The target was a DUF6933 domain-containing protein from Alkalispirochaeta.

Target sequence: MILRLTAKSLKKIRTTEIDHEENQEKEKSLNEWYVNHFTLDRKGFFIITESKSLYSKIVPSAGSSKRKAFEVMIKNAFQEIENDHDFAKDKLSEEDMLICKTNNRSILGSQTDLIRMAKGIYYCHFEDADLSKINETPMSYTGSFPNKDIMEEIRKRKCF

Starting minibinder: SEKEIFQEAGRIAKRALNAKTEDEFIEIYLEFLNYADEHPNVISAVYDIIMERLKKKWRELLQ

Folding the sequences together gives this model.
């Protein structure tokens, strides 16, 4: 599994070590996730975004000041996704993680939009500030399908 | 500030969701649309999410 961290995210986990990618990993579904960092009410958060569906998980960044602590946090976030979506096999949290740099400005632009939406949900206190709502609303750049539905289709088909 | 704009939009939307009649809902719904038009660069981030829920509430009141 490839985790692509922004410079802000790498600085937050205090690591300069990045891993080498393997080309064969592109064949596996849900194998590339972008990690960005933002603040909200002086609290730090990571947003973890699947690169094809833009499905995203937002988690507190507190306690992830080292690479090992970050990897534990990511594993826990993947376990929550697996539980929320009833993964029977091909569990994300059982994959080895490669920490790499971001390489796609379009995905980073989409993360910026998702972060704006999350901040809005939070400050509006919309539906008890449930940030998971970012995955349930159709987005214009995904062809008006919720990110969660696109992610489930990719997992089902193994090809998208 | 953006925070205060989001907070006011959230307060208006909550009042609309708590409406008990269509007439009450429509009055508050129009208030939300006017506020969104006053702050389009900020409220655009949550407009679709809020509007989807408000439309659902409106349908419930029509039943």
């Amino acid at each position: 599994m490839i985790l692509r961290l922004t410079a802000k995210s790498l600085k937050k986990i205090r690591t300069t070590e990045i891993d080498h990618e393997e080309n064969q990993e592109k064949e596996k579904s849900l194998n590339e996730w972008y990690v960005n960092h933002f603040t909200l009410d002086r609290k730090g958060f990571f947003i973890i975004t699947e690169s094809k569906s833009l499905y995203s998980k937002i988690v507190p960044s507190a306690g992830s000041s080292k690479r090992k602590a970050f990897e534990v946090m990511i594993k826990n976030a993947f376990q929550e996704i697996e539980n929320d979506h009833d993964f029977a096999k091909d569990k994300l949290s059982e994959e080895d993680m490669l920490i790499c740099k971001t390489n796609n400005r379009s995905i980073l632009g989409s993360q910026t939009d998702l972060i704006r939406m999350a901040k809005g949900i939070y400050y509006c206190h919309f539906e008890d500030a449930d940030l998971s709502k970012i995955n349930e609303t159709p987005m214009s750049y995904t062809g008006s399908f919720p990110n969660k539905d696109i992610m489930e289709e990719i997992r089902k088909r193994k090809c998208f | 500030s953006e925070k205060e704009i989001f907070q006011e939009a959230g307060r208006i939307a909550k009042r609309a969701l708590n409406a008990k009649t269509e007439d009450e809902f429509i009055e508050i719904y129009l208030e939300f649309l006017n506020y969104a038009d006053e702050h389009p660069n900020v409220i655009s981030a949550v407009y679709d999410i809020i509007m989807e829920r408000l439309k659902k509430k409106w349908r419930e009141l029509l039943q």

All structures and outcomes here were computed with a model, and none was checked by experiment.

The first mutant, A13F/R53K, came out behind the starting design in the prediction. F13, on the binder's first helix, reached the target's F126, which alanine had not. On the third helix, K53 kept the arginine's salt bridge to the target's E127 but lost its contact with F126. That loss may have outweighed the gain, though the swaps were not separated.

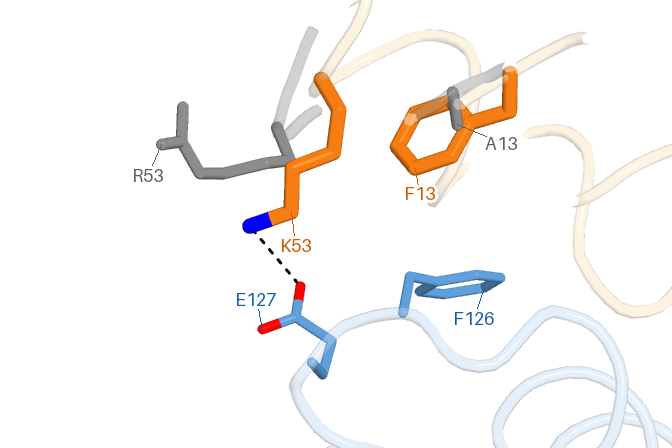
A13F/R53K beside the target's F126 and E127, with old side chains gray, new ones orange and target residues blue. In every panel, a dashed line is a polar contact in that particular model; a bond that most other predictions lack is treated as absent in the text.

L30E/D48H was predicted to bind more tightly and became the working design. Position 30, on the second helix, had no lasting target contact as either residue. On the third helix, D48 had only grazed the target's T137, whereas histidine lay against both T137 and P138. A ring could suit that loop better than a short acid, but the gain belonged to the pair.

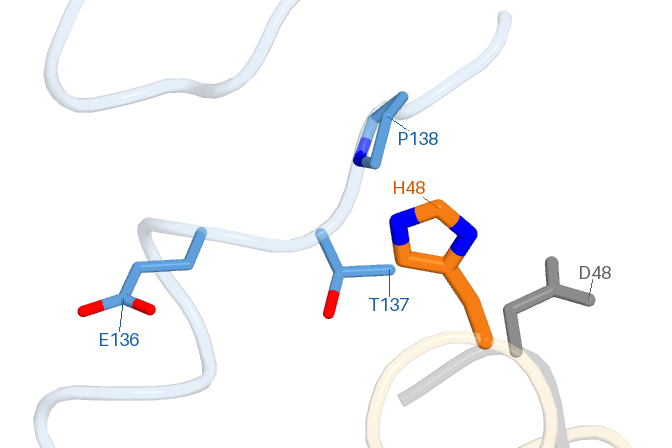
D48H with the target's E136, T137 and P138.

R53H was expected to reduce affinity and was dropped. Histidine still touched the target's F126, but the salt bridge to E127 disappeared. Arginine, long and positively charged, probably suited this spot because it could serve both residues at once. Lysine and histidine had each managed only one.

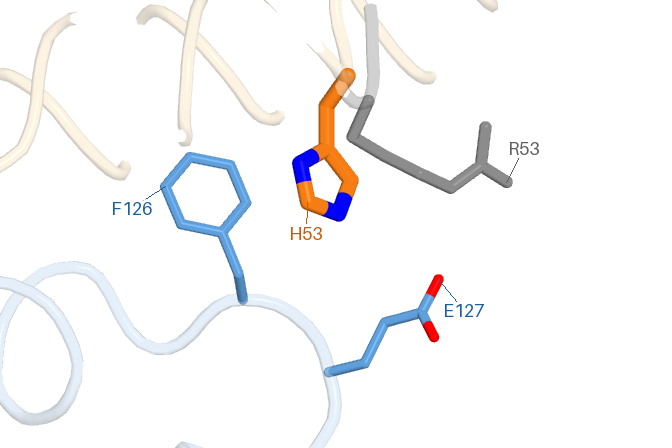
R53H with the target's F126 and E127.

F6I/G10I came out far behind in the prediction. The binder's F6 had rested on the target's G120, Y123 and C124, while G10, a turn further along, just brushed C124. The model could not place the mutant reliably, so there were no new contacts to read. Losing the ring, adding bulk at the glycine, or both could have been responsible.

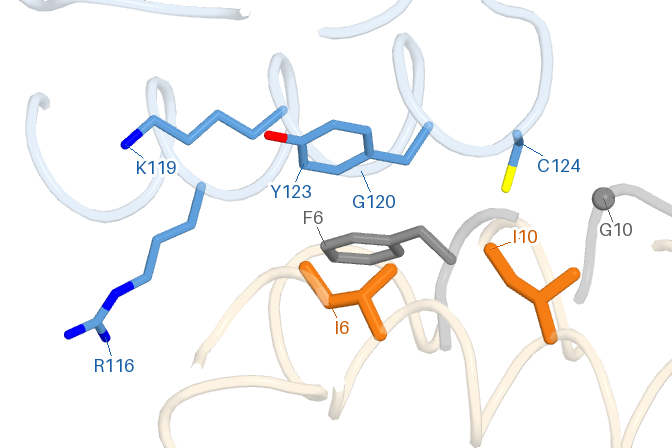
F6I/G10I with the target's R116, K119, G120, Y123 and C124.

L33I left predicted affinity about the same, and the working design kept its leucine. Neither side chain at this second-helix position made steady contact with the target, which fit the neutral result.

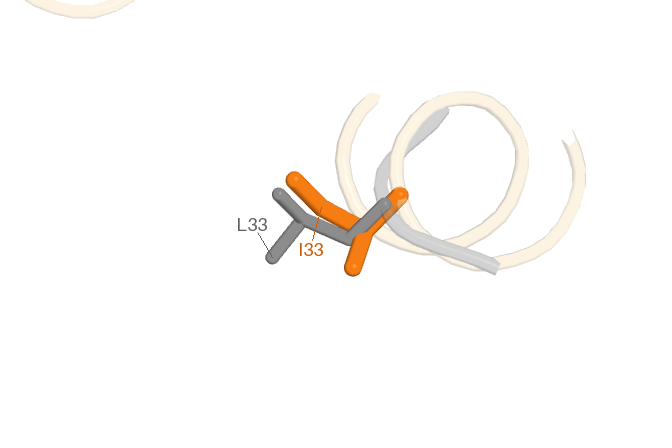
L33I, with no target residue near enough to draw.

With N41H/I49Q, predicted binding was essentially unchanged, and neither swap was kept. The binder's H41 preserved the backbone hydrogen bond to the target's R116 and also leaned against that residue. I49 had touched the target's I121, F126 and K133. Glutamine stayed on I121, left F126, and hydrogen-bonded to T137 and the backbone of K133. The polar contacts may have made up for lost hydrophobic ones.

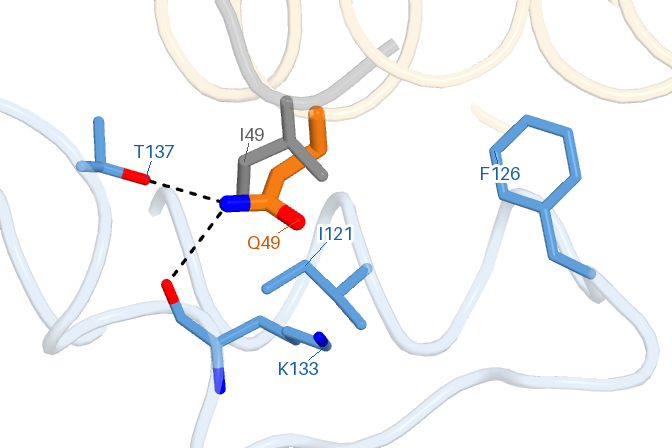
I49Q with the target's I121, F126, K133 and T137.

The F6H mutant was predicted to bind more weakly and was set aside. Histidine met the same target residues as phenylalanine, G120, Y123 and C124, so the contacts alone did not explain the drop. This largely nonpolar patch probably preferred the larger, more hydrophobic ring.

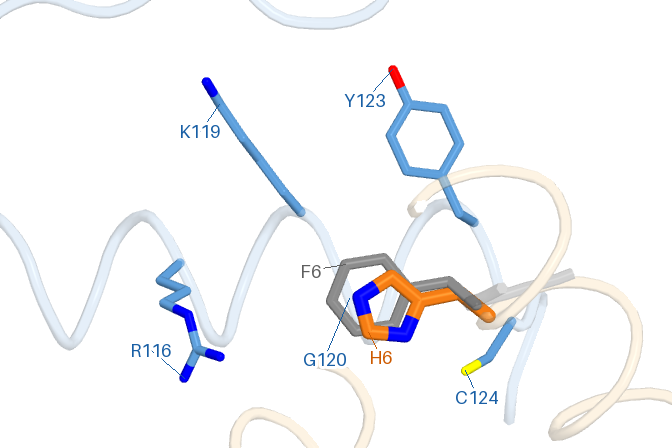
F6H with the target's R116, K119, G120, Y123 and C124.

K3Y also fell behind the working design in the prediction. Near the start of the first helix, lysine had lain along the target's Y123 and formed a salt bridge with its D41. Tyrosine kept only the Y123 contact, and the binder's Q7 lost touch with that ring. The missing positive charge was a plausible cause.

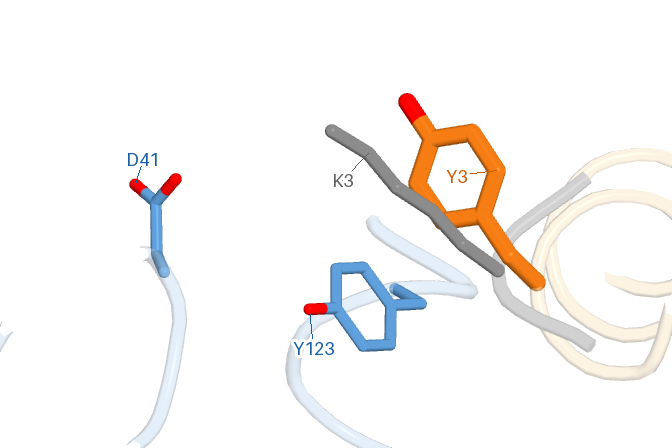
K3Y with the target's D41 and Y123.

V46A/I49V was expected to reduce affinity sharply. Both swaps shortened hydrophobic side chains on the third helix. V46 had covered the target's G120 and I121, but alanine reached only G120. V49 held on to the target's I121 and K133 while losing F126. Either retreat could have loosened the middle of the interface.

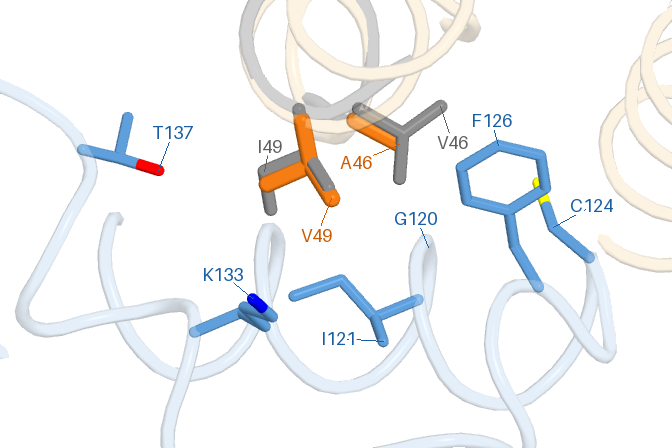
V46A/I49V with the target's G120, I121, C124, F126, K133 and T137, the old binder overlaid on the new pose.

A45L made little difference to predicted binding and was not carried forward. Leucine sat against the target's R116, as alanine had. Nearby, the binder's E2 gained a salt bridge to R116, while its N41 lost the backbone hydrogen bond. The site seemed to tolerate extra bulk without rewarding it.

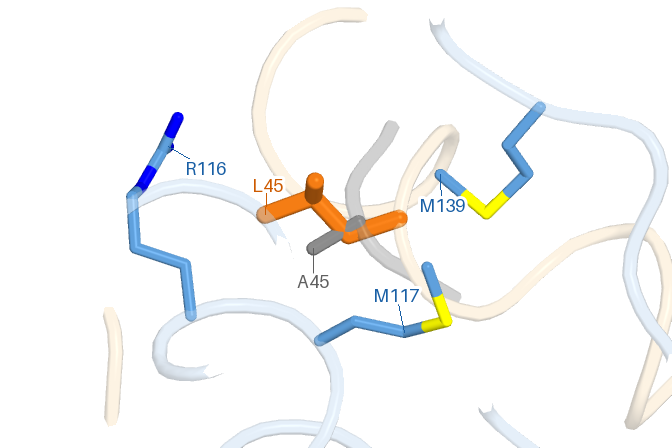
A45L with the target's R116, M117 and M139.

V46A on its own came out far behind in the prediction. Alanine again touched the target's G120 but not I121, and the binder's I49 slipped off F126. This swap was therefore enough for a large loss without I49V. Valine's branched side chain likely filled space that a lone methyl group left open.

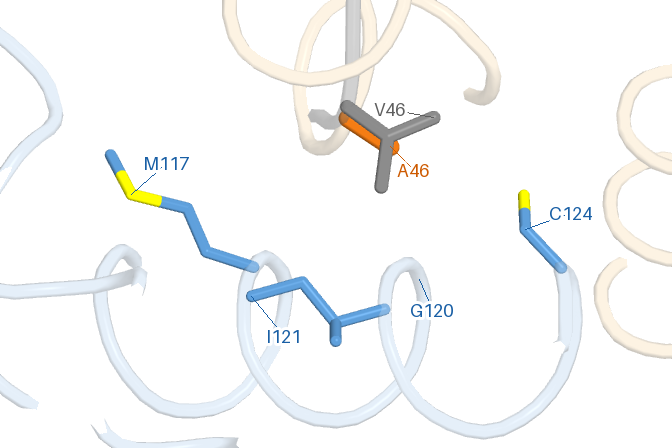
V46A with the target's M117, G120, I121 and C124.

Reverting position 48 with H48D was predicted to leave affinity roughly where it was, and histidine stayed. Aspartate gave up the target's P138 and only skimmed T137, although the binder's I49 regained contact with T137. This cast doubt on histidine as the source of the L30E/D48H gain. E30 might have helped indirectly, but the contacts did not show how.

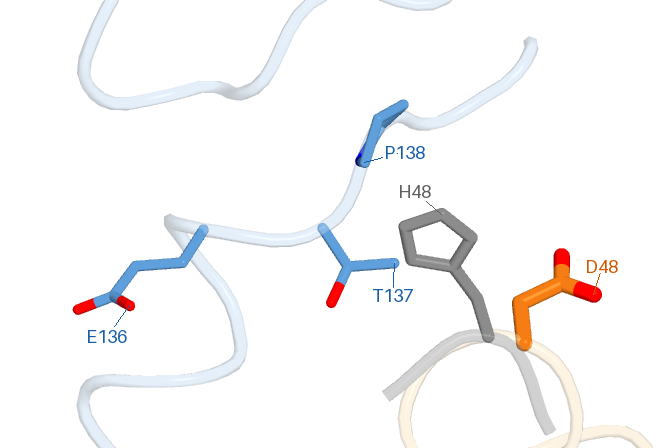
H48D with the target's E136, T137 and P138.

F6V/I49F was predicted to bind much more weakly. V6 kept the target's G120 and Y123 but lost C124. F49 retained the isoleucine's partners and added the target's A129, yet the binder's V46 came off I121 and its R53 lost the salt bridge to E127. The large ring may have displaced its neighbours, though the smaller residue at position 6 could equally have been to blame.

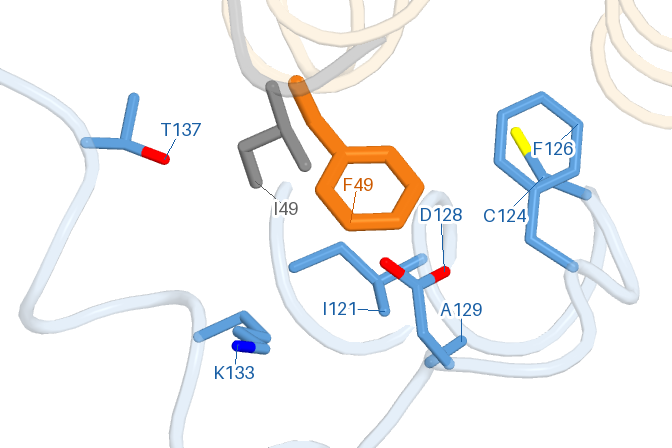
I49F with the target's I121, C124, F126, D128, A129, K133 and T137.

I49L came out ahead in the prediction and joined the working design. Leucine kept the target's I121 and K133 and exchanged F126 for M117, while the binder's A13 lost a contact it had picked up with F126. Leucine is the same size as isoleucine but branches further from the backbone, so a better-fitting shape was a reasonable inference.

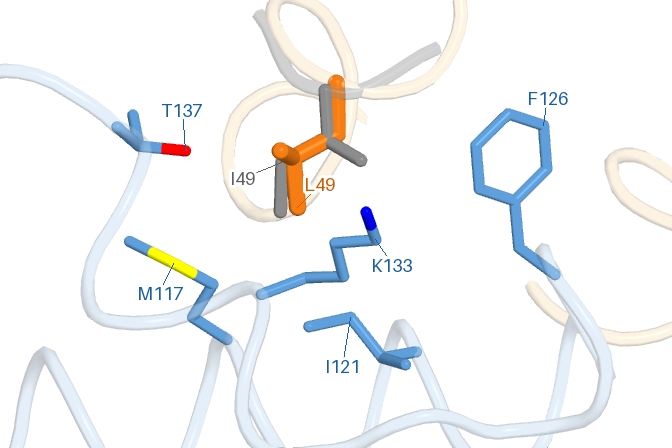
I49L with the target's M117, I121, F126, K133 and T137.

E2Q/V46R was expected to reduce affinity greatly, and the model found no dependable placement for it. The binder's E2 had made no steady contact, whereas V46 had sat on the target's G120 and I121. A long, charged arginine on that nonpolar surface was the likelier cause, although it was not tested alone.

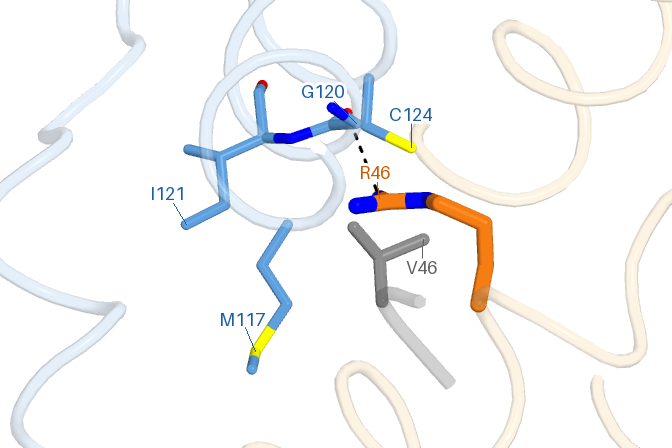
V46R with the target's M117, G120, I121 and C124.

A13F, this time by itself, was predicted to enhance affinity and was kept. Alanine had no steady contact in the working design, while phenylalanine reached the target's F126, probably adding useful aromatic packing. The binder's K14 also met the target's H125, and its V46 met C124. The gain came even though the binder's L49 left M117 and its R53 drew near the target's like-charged K133. This pointed to R53K as the liability in the first mutant, though the surrounding design had since changed.

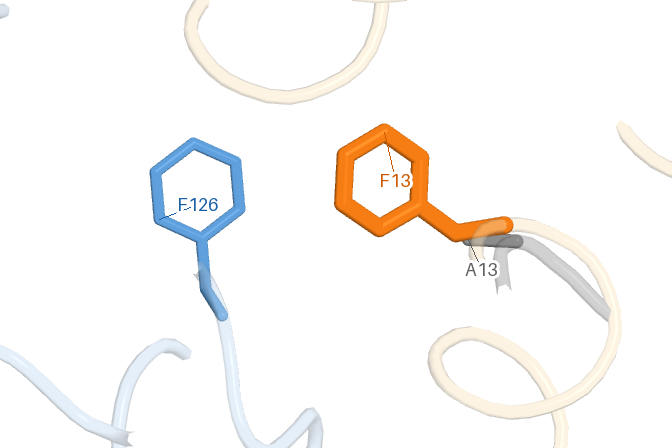
A13F with the target's F126.

The best design overall carried A13F/L30E/D48H/I49L and came out far ahead of the start in the prediction, with a confidently modelled interface.

Final sequence: SEKEIFQEAGRIFKRALNAKTEDEFIEIYEEFLNYADEHPNVISAVYHLIMERLKKKWRELLQ

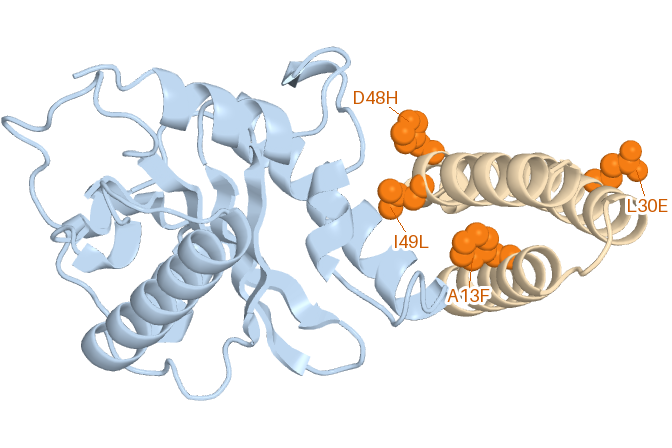
The whole final complex, with the target pale blue, the binder pale orange and side chains that differ from the start as orange spheres.

The predictions favored a hydrophobic centre, supplied by the binder's first and third helices, over the target's G120, I121, Y123, C124 and F126. That meant phenylalanine at binder position 6 against G120, Y123 and C124, another at 13 against F126, and valine at 46 over G120 and I121. Position 49 did best with leucine, which in the final model touched the target's I121, F126, K133 and E136. The binder's I50, never varied, also rested on F126.

Around that centre, the predictions favored arginine at binder position 53, which lay against the target's F126 and ended with salt bridges to E127 and E136. Lysine beat tyrosine at position 3, although only its Y123 contact remained in the final model. The binder's N41 and S44 hydrogen-bonded to the target's R116, while positions 33, 45 and 48 accepted the alternatives tried.

The clearest swaps to avoid were alanine at binder position 46, histidine at 6 or 53, and tyrosine at 3. Aliphatic residues at 6, bulk at 10, phenylalanine at 49, arginine at 46 and lysine at 53 were also suspect, but each appeared only alongside another swap.